# Fitting an antibody to an EthD domain protein

The target is an EthD domain-containing protein from Nocardioides. The site considered here spans a helical surface and the neighbouring loops and strands.

Target sequence: MFRLTVQYDVPSDPATFDTQYFSQHVPLCASIPGLQATTFSKPRVVGPGTAPYLVAELDFEDVDSFKAAMASPEMGAVAADADTLPAGRVMFTGQLSDG

Starting antibody Fv: VH: QVQLVQSGAEVKKPGASVKVSCKASGYNLNTFVLNWVRQATGQGLEWMGGMFVFVGIIGYAQKFQGRVTMTTNTAISTAYMELSSLRSEDTAVYYCVRDPNFKFRTRGSDNNPPWGQGTLVTVSS VL: QSVLTQPPSASGTPGQRVTISCSGSSSNIARYSVSWYQQLPGTAPKLLIYSNSRRASGVPDRFSGSKSGTSASLAIGGLQSEDEADYYCAAFDNSPGLPWVFGGGTRLTVL

Structure prediction before any mutation:
């Protein structure tokens, strides 16, 4: 599995962010070609430091499936919608060890 | 296997309320969107509302706004739909159904998400 | 009335290919994934297709889905008598509350 991870900063209005994210943004993600699984968490910090407000993990079969998804018009629509969300974000990818 | 098991048939009078339960087994209720859909005899499917259980966000169909309440008890993996001020036109089979377009991690295969078996609610005077 | 438009009936003979259309709009089918359900008499609906074209587990290869613009299509190849059922398309709609809208259903008869 190859994973795209998206971490969202703490929004100024969490209720507004949650509504827009889950009611508008997440339904668009369902159309991403090759998407195998999506996981959401609202993490809490362990020890010192800060945690993001929300973490989304999007799993693809392999890096080639991910690259095809990134080139798709569906992912383009998701990216455009993400830019309207009222929180900053950080995105990164990685190969998962052992499926 | 993954199942949604609903409460049994109900007979109600106009003006009463009904509360239908939907128990999930084989996966975590918090990991998916749960919808309620009804079907009157010989009619099509009608969406009543849905819940993003993980965050407690609920959308109700405008037609049912003010009469429908959707809740969960995640400790027992059970969702509820309550419809108040019942009328004869509310006679239908009521289904709970997992949204097929959200892919959440669950036990086993998730490519055939279940519908509940349906709960017949009959409203008669 | 249904937000998504399907023909009320369709028919074919065993071995033929039948196509069922589903017409929507820019607020639903063009924007969100289409799913298709089969409902045999007296039973709960069963998922056939999700994410526009992906078959649910246990669904034969002769079922296929596609989407173009504001329209979607379910195709059934190699038609069999057990395919006689009602078929529904569904998608989210970009209205307040994110409603899950259905087509009115298509009754498929196998002649």
């Amino acid at each position: 599995m190859f994973r795209l991870t998206v971490q969202y900063d703490v929004p100024s209005d969490p209720a507004t962010f949650d509504t827009q994210y889950f009611s508008q943004h997440v339904p668009l993600c369902a159309s991403i070609p090759g998407l195998q699984a999506t996981t959401f968490s609202k993490p809490r910090v362990v020890g010192p430091g800060t945690a993001p407000y929300l973490v989304a993990e999007l799993d693809f079969e392999d890096v080639d499936s991910f690259k095809a998804a990134m080139a798709s018009p569906e992912m383009g629509a998701v990216a455009a919608d993400a830019d309207t969300l009222p929180a900053g974000r950080v995105m990164f990818t990685g190969q998962l060890s052992d499926g | 296997q993954v199942q949604l098991v609903q409460s049994g048939a109900e007979v109600k009078k106009p003006g009463a309320s009904v509360k239908v339960s939907c128990k999930a087994s084989g996966y975590n209720l918090n990991t998916f969107v749960l919808n309620w859909v009804r079907q009157a005899t010989g009619q099509g499917l009608e969406w009543m509302g849905g819940m993003f259980v993980f965050v407690g966000i609920i959308g109700y169909a405008q037609k049912f706004q003010g009469r429908v309440t959707m809740t969960t008890n995640t400790a027992i993996s059970t969702a509820y739909m309550e419809l108040s001020s019942l009328r004869s036109e509310d006679t239908a089979v009521y289904y709970c159904v997992r949204d097929p377009n959200f892919k959440f991690r669950t036990r086993g295969s998730d490519n055939n998400p279940p519908w509940g078996q349906g709960t017949l609610v009959t409203v008669s005077s | 009335q249904s937000v998504l438009t399907q023909p009320p009936s369709a028919s074919g003979t065993p071995g033929q290919r039948v196509t069922i259309s589903c017409s929507g709009s820019s607020s639903n089918i063009a924007r969100y994934s289409v799913s298709w359900y089969q409902q045999l008499p007296g039973t709960a609906p069963k998922l056939l297709i999700y994410s526009n074209s992906r078959r649910a587990s246990g669904v034969p290869d002769r079922f296929s889905g596609s989407k173009s613009g504001t329209s979607a299509s379910l195709a059934i190849g190699g038609l069999q008598s057990e395919d006689e059922a009602d078929y529904y398309c569904a998608a989210f709609d970009n209205s307040p509350g994110l409603p899950w809208v259905f087509g009115g259903g298509t009754r498929l008869t196998v002649l």

Residues are numbered sequentially along each chain. All structures and binding outcomes here are computed predictions, not measurements.

## Heavy-chain F102D and light-chain S33G

The starting antibody has no reliable placement on the target, so its contacts are unknown. What happens when heavy-chain Phe102 becomes aspartate and light-chain Ser33 becomes glycine?

The predicted effect is negative. The variant cannot be placed either, leaving no contacts to explain why. The start remains the running best.

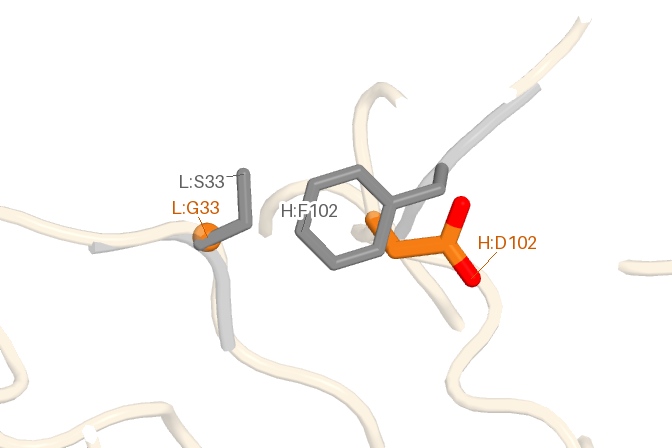
Heavy-chain F102D and light-chain S33G, with the old binder overlaid on the new pose: old side chains are gray, new ones orange, and target residues, blue elsewhere, are too distant to appear. Each close-up shows one of several predicted models, with close polar atoms joined by dashes; a bond that most other predictions lack is treated as absent in the text.

## Heavy-chain I57L, F102L and K103P

Still without known contacts, how does the heavy chain fare with leucines replacing Ile57 and Phe102, and proline replacing Lys103?

The predicted effect is positive, and all three substitutions carry forward. A defined pose emerges: Leu57 rests against target Thr19 and Phe22, Leu102 meets target Val26, and Pro103 grazes target Ala37 and Thr38. The leucines may suit the helix's nonpolar face while proline stiffens CDR-H3, but their contributions cannot be separated.

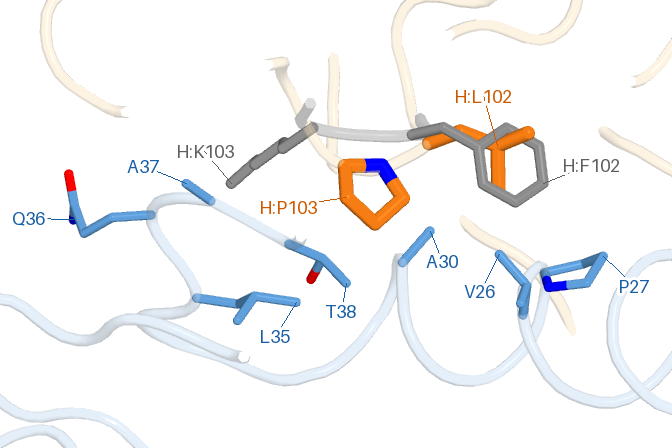
Heavy-chain K103P and F102L near target Val26, Pro27, Ala37 and Thr38.

## Light-chain F92H

Light-chain Phe92, in CDR-L3, only brushes target Pro27. Does a smaller, more polar histidine make a difference?

It does: the predicted effect is positive, and His92 joins the running best. It has no lasting target contact itself, but heavy-chain Pro103 gains target Phe40 while light-chain Tyr32 loses target Leu28. The benefit is probably indirect, through the way the loops settle.

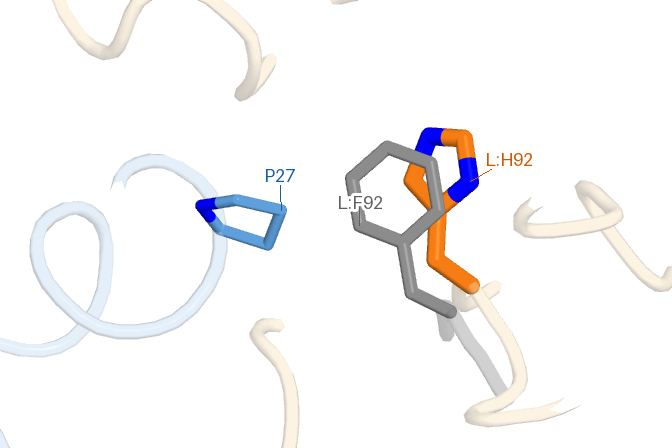
Light-chain F92H near target Pro27.

## Heavy-chain L102I, light-chain S51W and R54L

Heavy-chain Leu102 covers target Val26 and Pro27. In CDR-L2, Ser51 skims target Ala30 and Arg54 hydrogen-bonds to the backbone of target Leu35. What do isoleucine, tryptophan and leucine, respectively, do in their places?

The predicted effect is roughly neutral, so the running best stands. Trp51 lies against target Ala30 and Leu35, but Ile102 keeps only target Pro27 and Leu54 makes no steady contact. Heavy-chain Pro103 gains helix contacts, while both it and heavy-chain Phe54 lose target Phe40. Gains and losses appear to cancel.

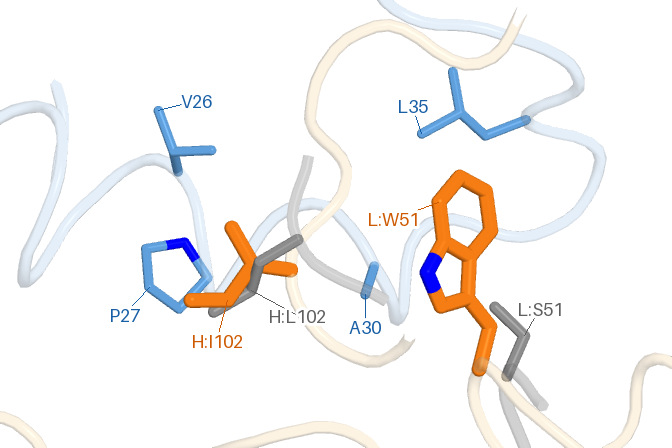
Light-chain S51W and heavy-chain L102I with target Val26, Pro27, Ala30 and Leu35.

## Heavy-chain R105Y and light-chain Y32W

Heavy-chain Arg105 lightly contacts target Gln36, Ala37 and Thr38, and light-chain Tyr32, in CDR-L1, leans on target Pro27. What follows from tyrosine at the first position and tryptophan at the second?

A strongly negative predicted effect rules out the pair. The antibody can no longer be placed reliably, and either substitution could be responsible.

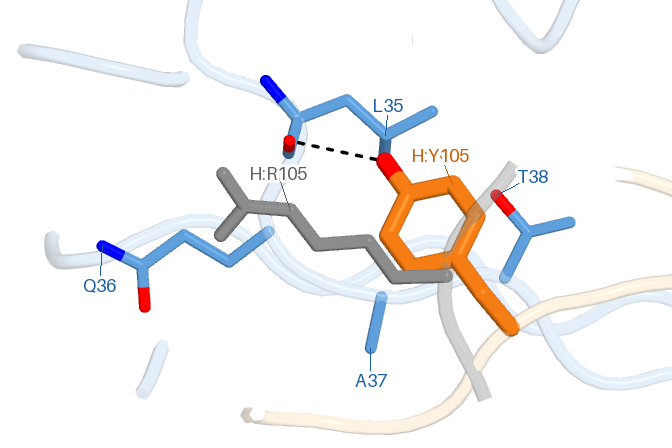
Heavy-chain R105Y beside target Leu35 through Thr38.

## Light-chain Y32R

Can arginine stand in for light-chain Tyr32 against target Pro27?

The predicted effect is strongly negative, and tyrosine stays. The pose becomes uncertain. Aromatic rings often stack well on proline, and a flexible, charged side chain is probably a poor replacement for that flat face.

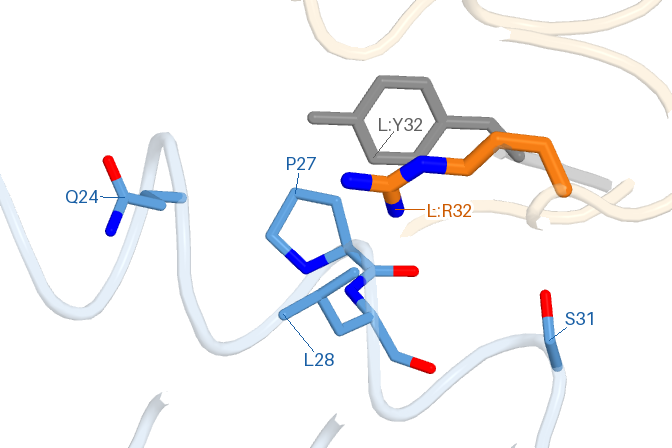
Light-chain Y32R with target Gln24, Pro27, Leu28 and Ser31.

## Heavy-chain L102H

Heavy-chain Leu102 spans target Val26 and Pro27. How does histidine compare?

Its predicted effect is negative, so leucine is retained. His102 holds target Val26 but loses Pro27, and heavy-chain Phe54 loses target Ser41. Gains elsewhere, including a salt bridge between light-chain Arg31 and target Asp81, do not compensate. A polar ring likely fits this nonpolar patch less well.

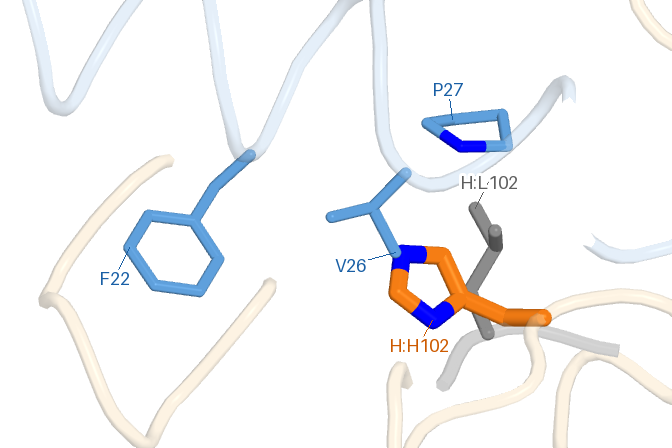
Heavy-chain L102H with target Phe22, Val26 and Pro27.

## Heavy-chain L57F, light-chain S33D and R54E

Heavy-chain Leu57 touches target Phe22, while light-chain Ser33 and Arg54 hydrogen-bond to target Ser31 and the Leu35 backbone, respectively. What if the leucine becomes phenylalanine and the other two turn acidic?

The set has a large negative predicted effect and is dropped. No dependable pose remains. Glutamate cannot donate arginine's hydrogen bond, which may contribute, though the added bulk or the aspartate could also be at fault.

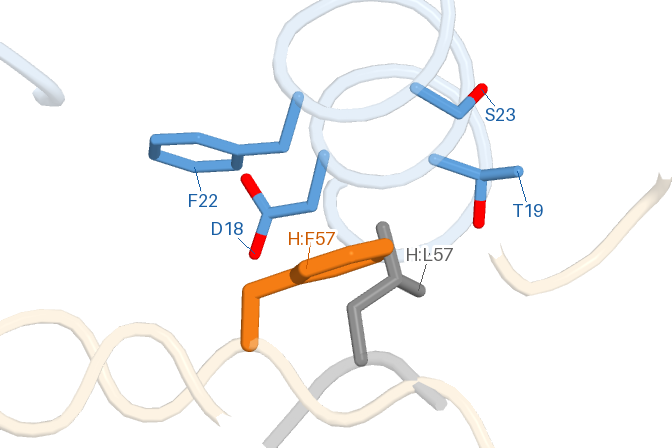
Heavy-chain L57F with target Asp18, Thr19, Phe22 and Ser23.

## Light-chain Y32W

What does tryptophan do on its own where light-chain Tyr32 meets target Pro27?

The predicted effect is sharply negative, and the running best is unchanged. This substitution is enough to unsettle the pose without heavy-chain R105Y. Being aromatic evidently does not suffice, perhaps because the double ring is too large.

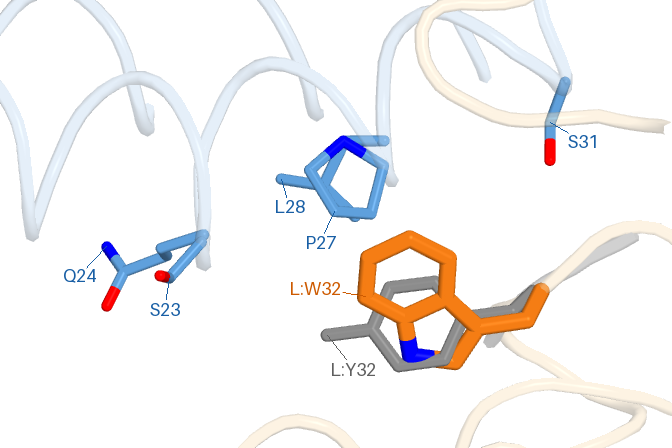
Light-chain Y32W overlaid on the earlier design's pose, near target Gln24, Pro27 and Leu28.

## Heavy-chain F104L

Heavy-chain Phe104 sits against target Leu35 and Gln36, where a loop runs into a strand. What comes of trimming it to leucine?

The predicted effect is strongly positive, giving a new running best. Leu104 keeps target Leu35 and forms a backbone-to-backbone hydrogen bond with target Thr38. The smaller side chain plausibly lets CDR-H3 approach closely enough to pair with the strand. In addition, heavy-chain Asn101 reaches target Ala30, light-chain Tyr32 regains target Leu28, and light-chain Ser33 bonds to the backbone of target Ser31.

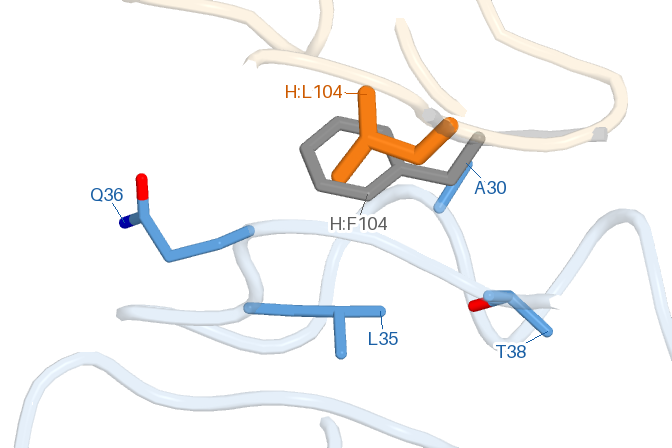
Heavy-chain F104L with target Ala30, Leu35, Gln36 and Thr38.

## Heavy-chain L102Y

How does tyrosine fare in place of heavy-chain Leu102, on target Val26 and Pro27?

The prediction is strongly negative, and leucine stays. Tyr102 keeps both contacts and hydrogen-bonds to the backbone of target Phe22. However, heavy-chain Pro103 loses target Phe40, and heavy-chain Leu104 loses target Leu35 and the Thr38 backbone bond. Heavy-chain Arg105 pairs with target Asp59 but also nears the like-charged Arg3. The larger ring seems to win a local bond by displacing the rest of the loop.

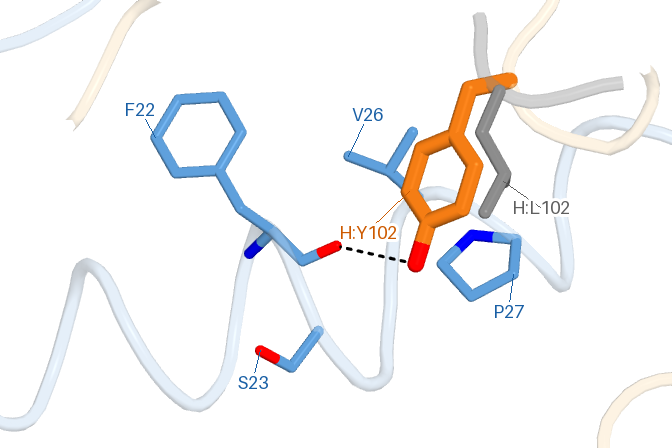
Heavy-chain L102Y with target Phe22, Ser23, Val26 and Pro27.

## Heavy-chain N101Y and light-chain S33A

Heavy-chain Asn101 contacts target Ala30, and light-chain Ser33 hydrogen-bonds to target Ala30 and Ser31. What happens when they become tyrosine and alanine?

Together they have a positive predicted effect and enter the running best. Both rest against target Ala30, suggesting that nonpolar cover there can offset serine's lost bonds, although neither is tested alone. Heavy-chain Leu104 adds a bond to target Thr38, heavy-chain Arg107 reaches target Gln36, and light-chain Tyr32 bonds to the backbone of target Gln24. Light-chain Arg54 gives up a bond to target Ile32.

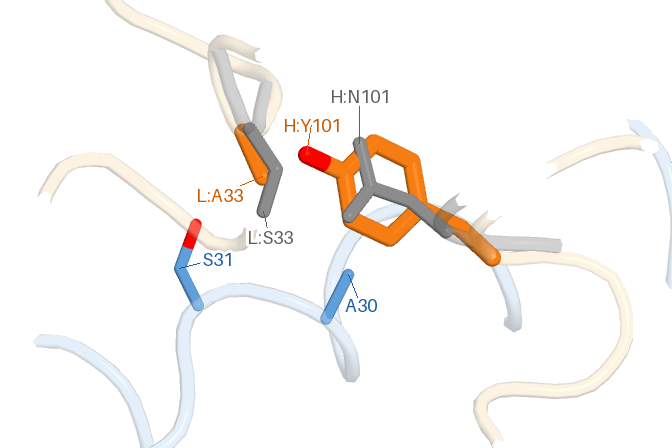
Light-chain S33A and heavy-chain N101Y with target Ala30 and Ser31.

## Heavy-chain R105M and R107K

Heavy-chain Arg105 skirts the target strand from Gln36 to Thr39, and heavy-chain Arg107 lies against target Met1 and Gln36. Can methionine and lysine take over?

The predicted effect is heavily negative, so both arginines remain. Met105 only grazes target Gln36, and Lys107 retains just target Met1. Weaker support along the strand may matter, but these modest contact changes do not fully explain so large a drop.

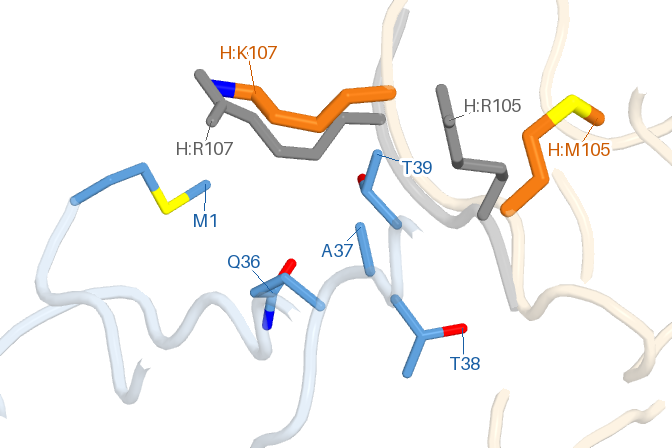
Heavy-chain R107K and R105M with target Met1 and Gln36 through Thr39.

## Heavy-chain V55P and light-chain Y32F

Heavy-chain Val55, in CDR-H2, touches target Phe22. Light-chain Tyr32 covers target Pro27 and Leu28 and bonds to the Gln24 backbone. What do proline and phenylalanine, respectively, change?

The pair is strongly negative in predicted effect and is not kept. Both positions preserve their packing, but the bond to target Gln24 disappears. Heavy-chain Arg107 also loses target Gln36, while heavy-chain Leu57 gains target Phe22. The missing hydroxyl, a proline-strained loop, or both could be the cause.

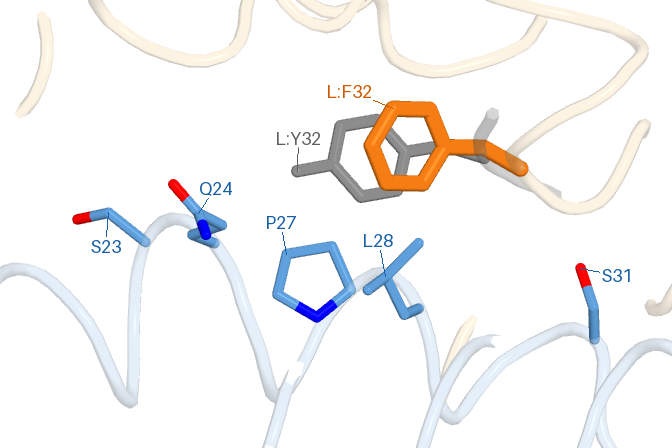
Light-chain Y32F with target Gln24, Pro27 and Leu28.

## Heavy-chain L57S and light-chain Y32N

Heavy-chain Leu57 rests on target Thr19, and light-chain Tyr32 engages target Gln24, Pro27 and Leu28. How do the smaller, polar serine and asparagine fare?

The predicted effect is strongly negative, and neither carries forward. The pose is no longer reliable, possibly because both substitutions remove surface that covers the helix.

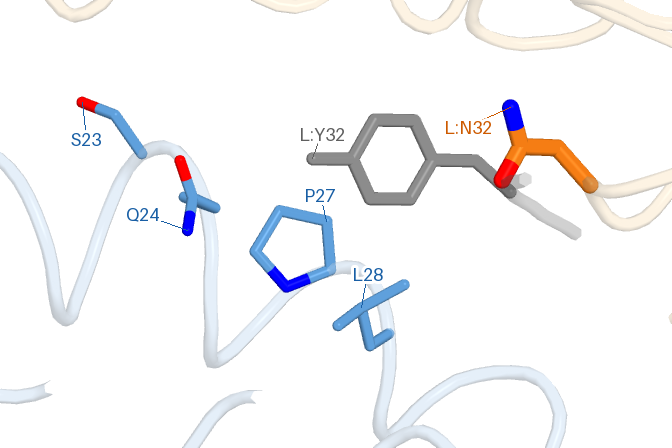
Light-chain Y32N with target Ser23, Gln24, Pro27 and Leu28.

## The resulting design

The overall best combines heavy-chain I57L, N101Y, F102L, K103P and F104L with light-chain S33A and F92H. Its predicted effect relative to the start is strongly positive, and its interface is modelled with confidence.

Final sequence: VH: QVQLVQSGAEVKKPGASVKVSCKASGYNLNTFVLNWVRQATGQGLEWMGGMFVFVGLIGYAQKFQGRVTMTTNTAISTAYMELSSLRSEDTAVYYCVRDPYLPLRTRGSDNNPPWGQGTLVTVSS VL: QSVLTQPPSASGTPGQRVTISCSGSSSNIARYAVSWYQQLPGTAPKLLIYSNSRRASGVPDRFSGSKSGTSASLAIGGLQSEDEADYYCAAHDNSPGLPWVFGGGTRLTVL

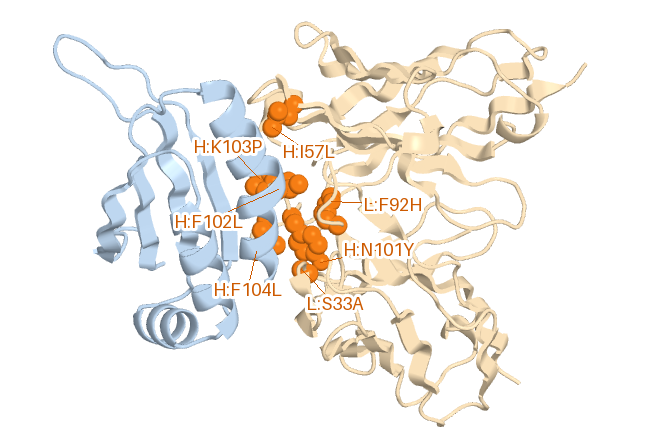
The final complex, with the target pale blue, the binder pale orange and the side chains that differ from the start as orange spheres.

## What this target wants

Along the target helix, the predictions favor nonpolar side chains of fitting size. Heavy-chain Phe52, Phe54 and Val55 gather around target Phe22, with Leu57 on target Thr19 and an aliphatic residue at heavy-chain 102 on target Val26 and Pro27. Heavy-chain Tyr101 and light-chain Ala33 cover target Ala30. Light-chain 32 favors tyrosine, which offers both a ring and a hydrogen bond; every variant replacing it fares far worse.

Along the strand, they favor a close-fitting CDR-H3: Pro103 against target Phe40, leucine at 104 with its backbone paired to target Thr38, and Thr106 bonded to target Gln36. Arginines complete the modelled interface, with heavy-chain Arg107 on target Met1 and Gln36, light-chain Arg54 at the target Leu35 backbone, and light-chain Arg31 at target Asp81.

The predictions disfavor histidine or tyrosine at heavy-chain 102, phenylalanine at heavy-chain 104, and replacing heavy-chain Arg105 and Arg107 together. Acidic residues at light-chain 33 and 54 are suspect, though tested only in combination. They also argue against gaining a local contact at the cost of backbone pairing with the strand.